The target is a threonyl-tRNA synthetase editing domain-containing protein.

Target sequence: MRFLMLHVDFFKSALTEKGRSPVVEPPDPPVTVVENALVVLTSVEKQDEKAPHQVAEKAAAEIAATATNLKVENVLLHPFAHLFAELSRPEMAVKVMDMVKEILLQKGYQVSRTPFGWFNTLEIKAKGHPYSRVARIITPD

Starting binder: ESLEEIMERFARAFKERYGIELTFSEDEDGQIEFDADTSKASNGALRELFNFLNYLASIAPLYFRIEMPPDDGYEEEEQ

The two are predicted to dock like this:
């Protein structure tokens, strides 16, 4: 599992067209807006299929540590298949991201996830400080 | 060496390599503003772009608006 984290003033994703994946989630919500958030651009990898719960726990721990250090309560998980990874099946990607979301919710964060499988307009206002940039690679044991 | 020179060099190389126009400017408050249509961009192009945008966000306030392809990693396959 690979992700890029951005500390943002503002994030918006507006769904435009269905993608060509066998998995296209309902457009619910058709527009996602979050403010003062940690945005997590996420790729779920083929190797994560070996231990999806373990990968989700490790990823949630890294995200939570970053959010705590930044003093941010809002986390946004955004599917982002563009981190140069050998990708999982799309069903597994959705499953792992929802596991991460559930773990973070139980830790007391406010968590959103954008729908999988859509073209979208992405609008971001990122904060300009050294701690607003975090990239991670999480692997199963 | 300047931020503006770094951004110009990246945009020129990115257009030459991928054929995608990147437009950006810096406002009076030092906020970088960036716009692109990457809806047909390859995964490699997007990774390179977002690594650069992520770097810029670590040193200056950054606003961007990007038309994105689907995030599912689905590739065309004909039967």
């Amino acid at each position: 599992m690979r992700f890029l984290m951005l500390h943002v003033d503002f994030f918006k994703s507006a769904l435009t067209e269905k993608g060509r994946s066998p998995v296209v989630e309902p457009p619910d919500p058709p527009v996602t807006v979050v403010e003062n958030a940690l945005v997590v651009l996420t790729s779920v990898e083929k190797q994560d299929e070996k231990a999806p719960h373990q990968v989700a726990e490790k990823a949630a721990a890294e995200i939570a540590a970053t959010a705590t250090n930044l003093k941010v309560e809002n986390v946004l998980l955004h599917p982002f298949a563009h981190l140069f990874a050998e990708l999982s099946r799309p069903e597994m990607a959705v499953k792992v991201m929802d596991m991460v979301k559930e773990i973070l919710l139980q830790k007391g964060y406010q968590v959103s996830r954008t729908p999988f499988g859509w073209f979208n307009t992405l609008e971001i206002k990122a904060k300009g400080h050294p701690y607003s940039r975090v990239a991670r690679i999480i692997t199963p044991d | 060496e300047s931020l503006e020179e770094i951004m110009e060099r990246f945009a020129r190389a990115f257009k030459e390599r991928y054929g995608i126009e990147l437009t950006f400017s810096e406002d009076e408050d030092g906020q970088i503003e960036f716009d692109a249509d990457t809806s047909k961009a390859s995964n490699g192009a997007l990774r390179e772009l977002f690594n650069f945008l992520n770097y810029l966000a670590s040193i200056a306030p950054l606003y961007f608006r990007i038309e994105m392809p689907p995030d599912d990693g689905y590739e065309e396959e004909e039967q």

All structures and binding outcomes here come from computed models of the complex, not from measurement.

The first step changes the binder's Ser58 to Thr, Glu67 to Pro and Glu78 to His, and predicted binding is improved. Thr58, in the second helix, rests against the target's Arg133 as serine did. In the third strand, Pro67 gives up glutamate's hydrogen bond to the target's Thr121, so that bond appears dispensable. Loop position 78 makes no lasting contact either way. No single change can take the credit, and all three enter the template, the best design so far.

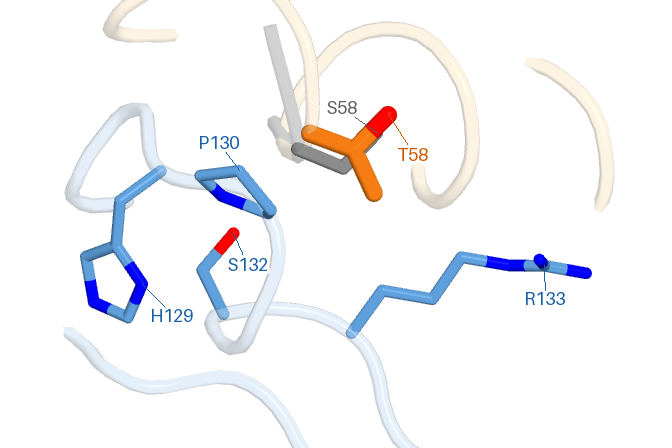
Ser58 to Thr near the target's Pro130 and Arg133, with the old side chain gray, the new one orange and target residues blue. The close-ups each come from a single predicted structure, whose polar contacts are dashed; a bond that most other predictions lack is treated as absent in the text.

Changing the binder's Asn43 to His and Leu62 to Asp greatly reduces predicted binding, leaving no reliable model of the complex. In the template, helical Asn43 hydrogen-bonds to the target's His82, while Leu62 pairs its backbone with the target's Ala126. Histidine may fit poorly, or aspartate, a weak strand former, may upset the pairing. The template stays.

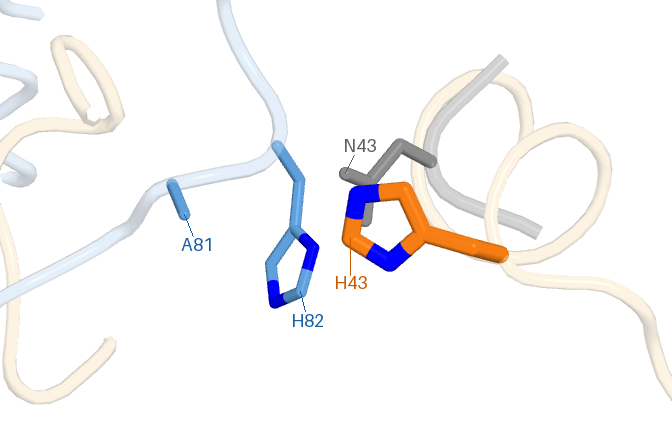
Asn43 to His, overlaid on the earlier pose beside the target's Ala81 and His82.

Next, Asp71 to Ser, in the binder loop after the third strand, improves predicted binding. Aspartate lay against the target's Pro79, Phe80 and Ala81, bonding to the Phe80 backbone. Serine keeps the Pro79 contact, forms backbone hydrogen bonds with the target's Ala81 and Trp118, and bonds to its Gly117 backbone. A small, uncharged side chain probably lets the loop settle closer. Ser71 joins the template.

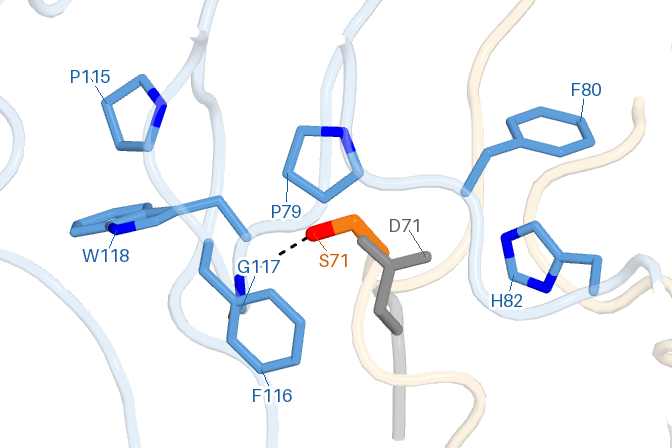
Asp71 to Ser among the target's Pro79, Phe80, Gly117 and Trp118.

With Asn54 to Trp in the binder's second helix, predicted binding is reduced. Asparagine touched only the target's Arg133, whereas tryptophan also reaches Leu4, Leu6 and Leu41. However, the binder's Asp72 loses hold of the target's Ser21, and its Met68 no longer packs against the target's Asn120. The bulky ring may nudge the binder out of place, and it is dropped.

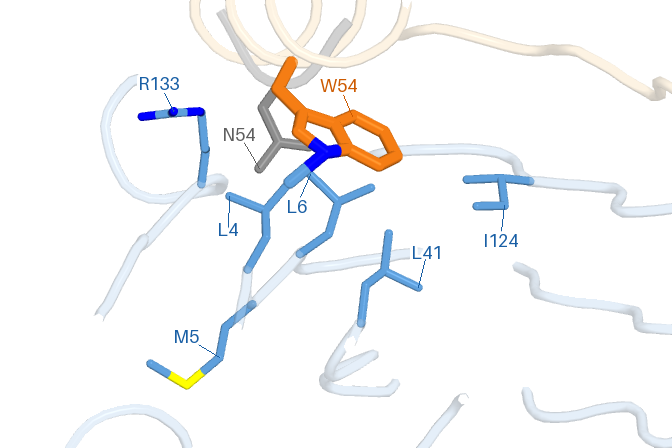
Asn54 to Trp by the target's Leu4, Leu6, Leu41 and Arg133.

Leu46 to Val and Asn54 to Gly, both in that helix, together improve predicted binding. Valine adds the target's Phe80 to leucine's His82 contact, while glycine only grazes the target's Leu6 and Arg133. The binder's Asn43 now reaches the target's Phe84, and its Arg47 bonds to the target's His82 backbone. Smaller side chains may seat the helix better, though their separate effects are unknown. Both are carried forward.

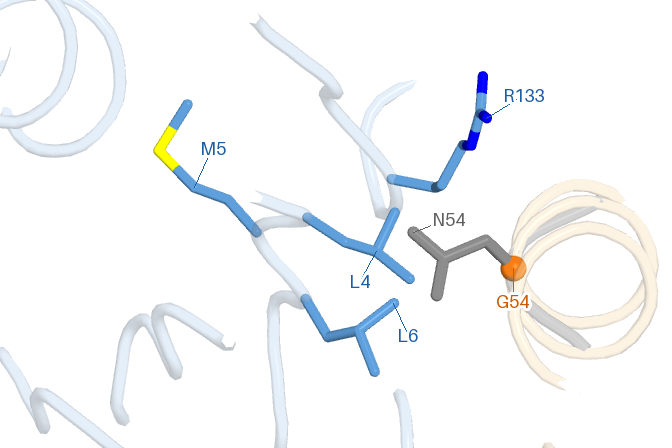
Asn54 to Gly near the target's Leu6 and Arg133.

Exchanging the third strand's aromatics, Tyr63 to Phe and Phe64 to Tyr, sharply reduces predicted binding. Phe63 still lies against the target's Glu123 and Lys125 but lacks the hydroxyl that bonded to Glu123. Tyr64 stays with the target's Ile124 but loses Leu122, perhaps because a hydroxyl suits that oily surface poorly. Either could be responsible, and neither is kept.

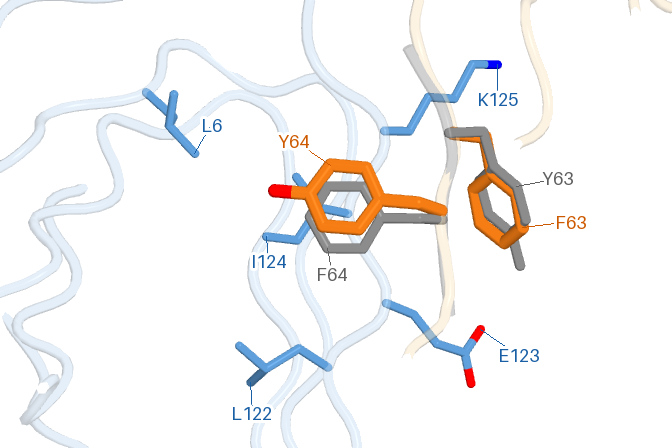
Tyr63 to Phe and Phe64 to Tyr along the target's Leu122 to Lys125.

Back in the binder's helix, Val46 to Asn with Ala57 to His reduces predicted binding so much that no dependable pose emerges. Valine sat against the target's Phe80 and His82, while alanine's backbone bonded to its His129 and Ser132. Asparagine may be too polar for the first site, or histidine too large for the second. The template stands.

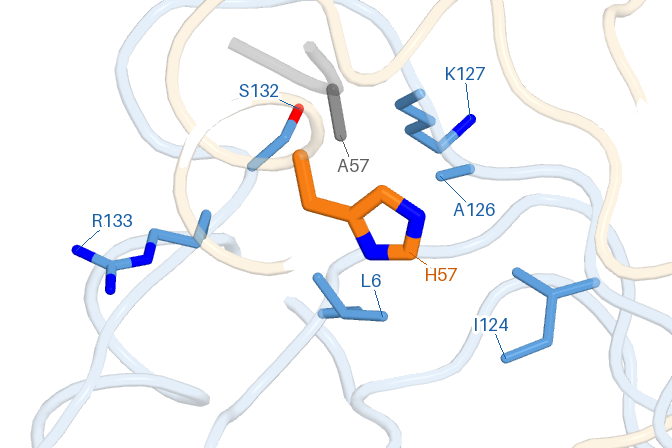
Ala57 to His, placed on the earlier pose near the target's Ala126 and Ser132.

After the helix changes Val46 to Ser and Thr58 to Arg, predicted binding is reduced. Serine keeps the target's His82 but loses Phe80. Arginine adds a backbone bond to threonine's contact with the target's Pro130, and reaches the like-charged Arg133. The binder's Ala57 also loses its bond to the target's His129. Lost nonpolar packing or charge repulsion could outweigh the gains, and both changes are discarded.

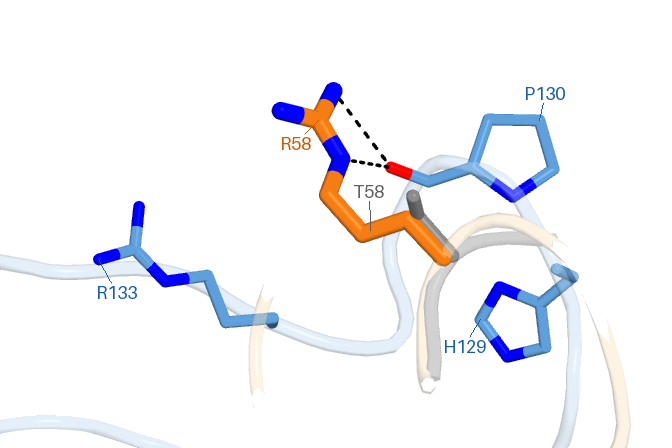
Thr58 to Arg beside the target's His129, Pro130 and Arg133.

Arg47 to Asn in the helix and Ser71 to Trp in the loop also reduce predicted binding. Asn47 retains the bond to the target's His82 backbone but trades Leu83 for packing on His82 and Phe84. Trp71 spreads across the target's Val44, Phe80, Leu87 and Phe116, among others, yet forfeits serine's hydrogen bonds. Added bulk may be a poor substitute for those bonds, though this pair cannot settle it. The template is retained.

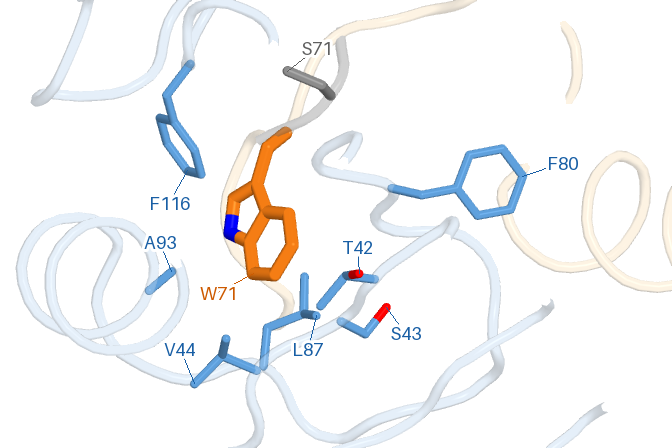
Ser71 to Trp among the target's Val44, Phe80, Leu87 and Phe116.

The next step combines Tyr63 to Val in the strand with Pro69 to Arg and Ser71 to Ala just beyond it. Predicted binding is heavily reduced, and the binder shifts position. Val63 keeps the target's Lys125 but loses Glu123. Arg69, like proline, hardly meets the target, and Ala71 merely brushes the target's Phe119, with serine's bonds gone. Losing proline's stiffness may also loosen the loop. None is adopted.

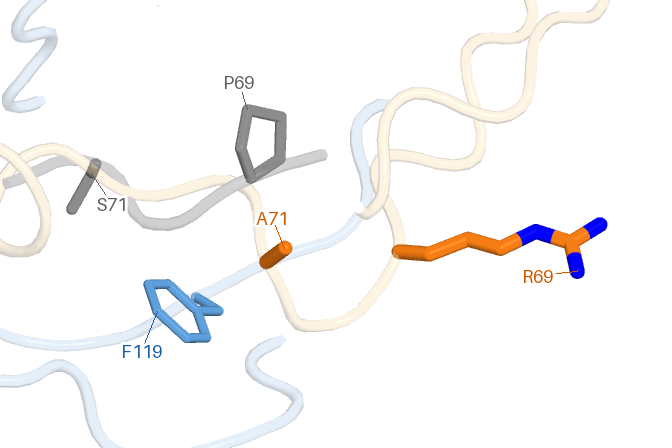
Pro69 to Arg and Ser71 to Ala near the target's Phe119, with the old binder overlaid on the new pose.

Changing the binder's Phe50 to Tyr, Ile66 to Trp and Asp72 to Gln greatly reduces predicted binding and yields no credible complex. Helical Phe50 nestled against the target's Leu41, Phe80 and Leu122, an awkward home for a hydroxyl. Ile66 paired its strand backbone with the target's Leu122, and Asp72 tied the loop to the target's Arg20 and Ser21. Any of these could matter, and the template keeps all three.

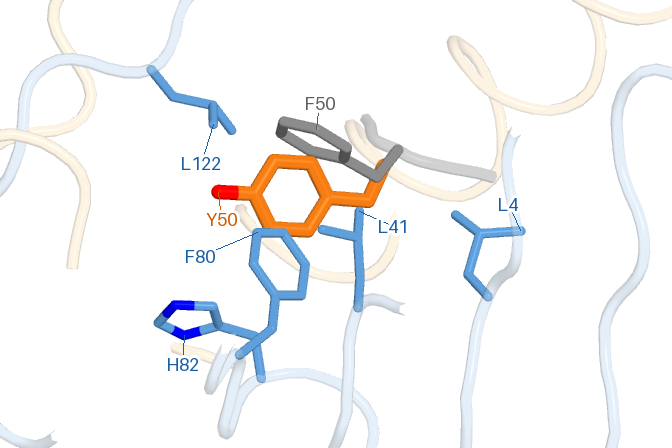
Phe50 to Tyr, superimposed on the earlier pose by the target's Leu41, Phe80 and Leu122.

On its own, Val46 to Glu in the binder's helix drastically reduces predicted binding, with no trustworthy pose. Burying a charge where valine met the target's Phe80 and His82 is probably costly, in keeping with the setbacks that included asparagine and serine here. Valine stays.

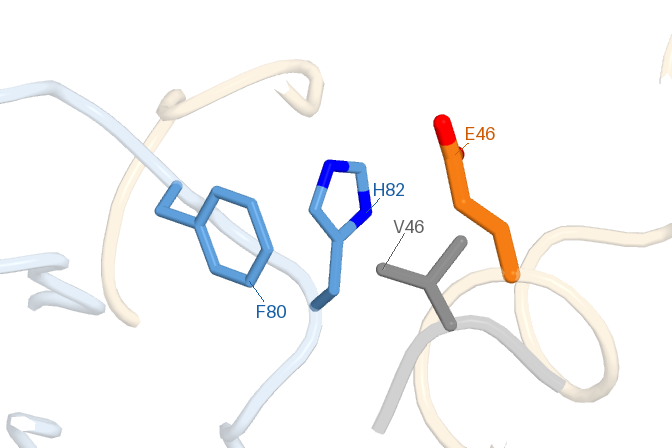
Val46 to Glu, laid over the earlier pose beside the target's Phe80 and His82.

Gly73 to Leu, in the binder's loop, reduces predicted binding. Both residues only skim the target's Ala81 and Leu87, but farther off, the binder's Asn43, Arg47 and Phe64 each lose an interaction. The local contacts do not explain this, though the loop may need glycine's flexibility. Glycine remains.

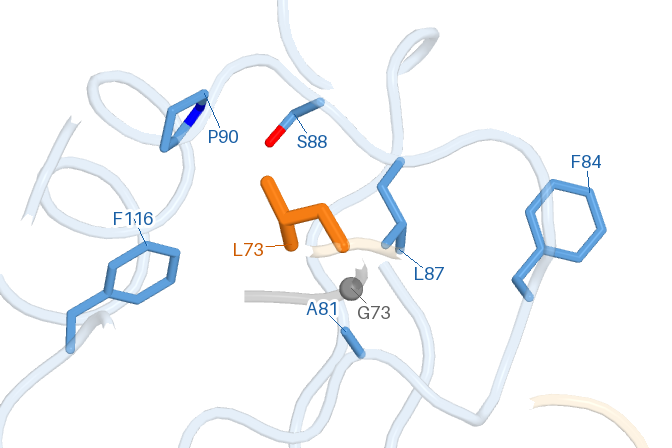
Gly73 to Leu near the target's Ala81, Phe84 and Leu87.

When Asn43 to Glu in the helix accompanies Tyr63 to Phe in the strand, predicted binding is severely reduced and the binder cannot be placed reliably. Glutamate puts a charge where asparagine met the target's His82 and Phe84, and phenylalanine removes the hydroxyl that bonded to its Glu123. Suspicion of Phe63 grows, but it is never tested alone. Both are set aside.

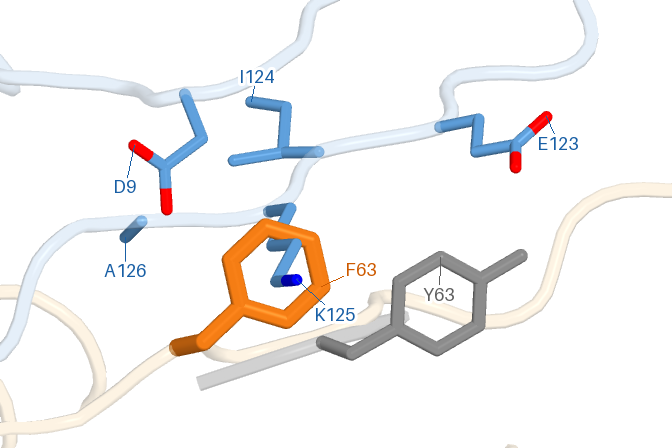
Tyr63 to Phe, overlaid on the earlier pose by the target's Glu123 and Lys125.

Glu76 to Asp, near the binder's C-terminus, leaves predicted binding essentially unchanged. The shorter side chain loses its packing against the target's Arg20 but preserves the salt bridge, suggesting that charge matters more than length here. The template keeps glutamate.

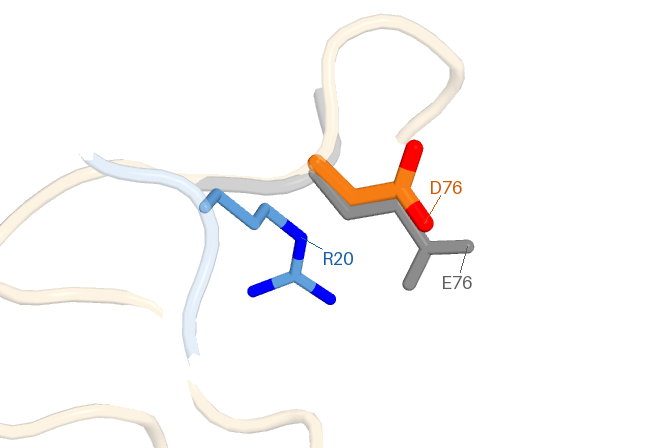
Glu76 to Asp beside the target's Arg20.

Pairing Arg65 to Leu with Glu76 to Asp greatly reduces predicted binding, leaving no convincing pose. Since Asp76 alone made little difference, the strand change is the likely cause. The binder's Arg65 lay across the target's Thr121 and formed a salt bridge with its Glu123, which leucine cannot do. Neither change is kept.

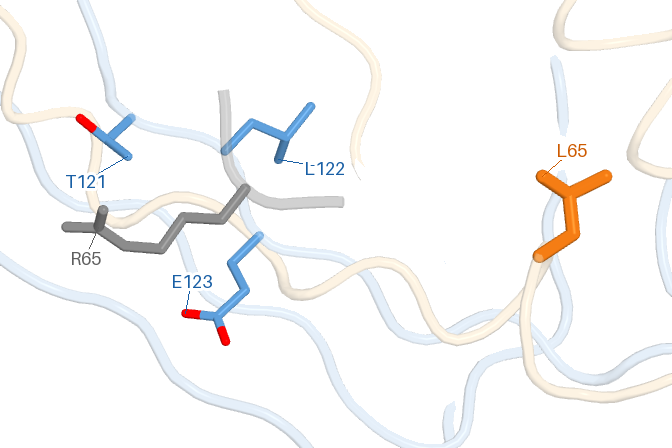
Arg65 to Leu, placed on the earlier pose near the target's Thr121 and Glu123.

The best design carries Leu46 to Val, Asn54 to Gly, Ser58 to Thr, Glu67 to Pro, Asp71 to Ser and Glu78 to His. Its modelled interface is confident, and predicted binding is greatly improved over the start.

Final binder: ESLEEIMERFARAFKERYGIELTFSEDEDGQIEFDADTSKASNGAVRELFNFLGYLATIAPLYFRIPMPPSDGYEEEHQ

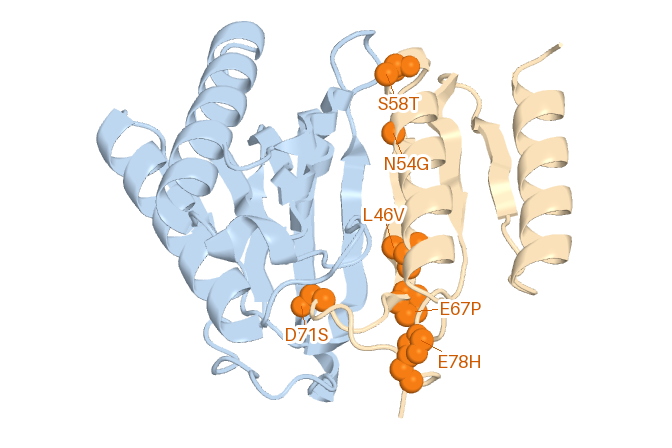
The final complex, with the target pale blue, the binder pale orange and side chains that differ from the start as orange spheres.

Against this target, the predictions favor a binder strand that pairs through positions 62, 64, 66 and 68 with the target's strand from Asn120 to Ala126. Binder Tyr63 and Arg65 supply a hydroxyl and a positive charge for the target's Glu123, while Phe64 and Met68 provide nonpolar packing around its Leu122.

In the binder's helix, the models favor nonpolar Val46 and Phe50 against the target's Phe80, Asn43 and Arg47 bonding to its His82, and small residues at 54 and 57. In the binder's loop, they favor serine at 71, glycine at 73, and Asp72 and an acidic residue at 76 beside the target's Arg20, though some of these preferences rest on grouped changes.

The predictions argue most clearly against a negative charge at binder position 46, loss of Arg65, and bulk at 54 or 73. Small side chains that preserve the backbone hydrogen bonds generally fare better than large ones that simply touch more of the target.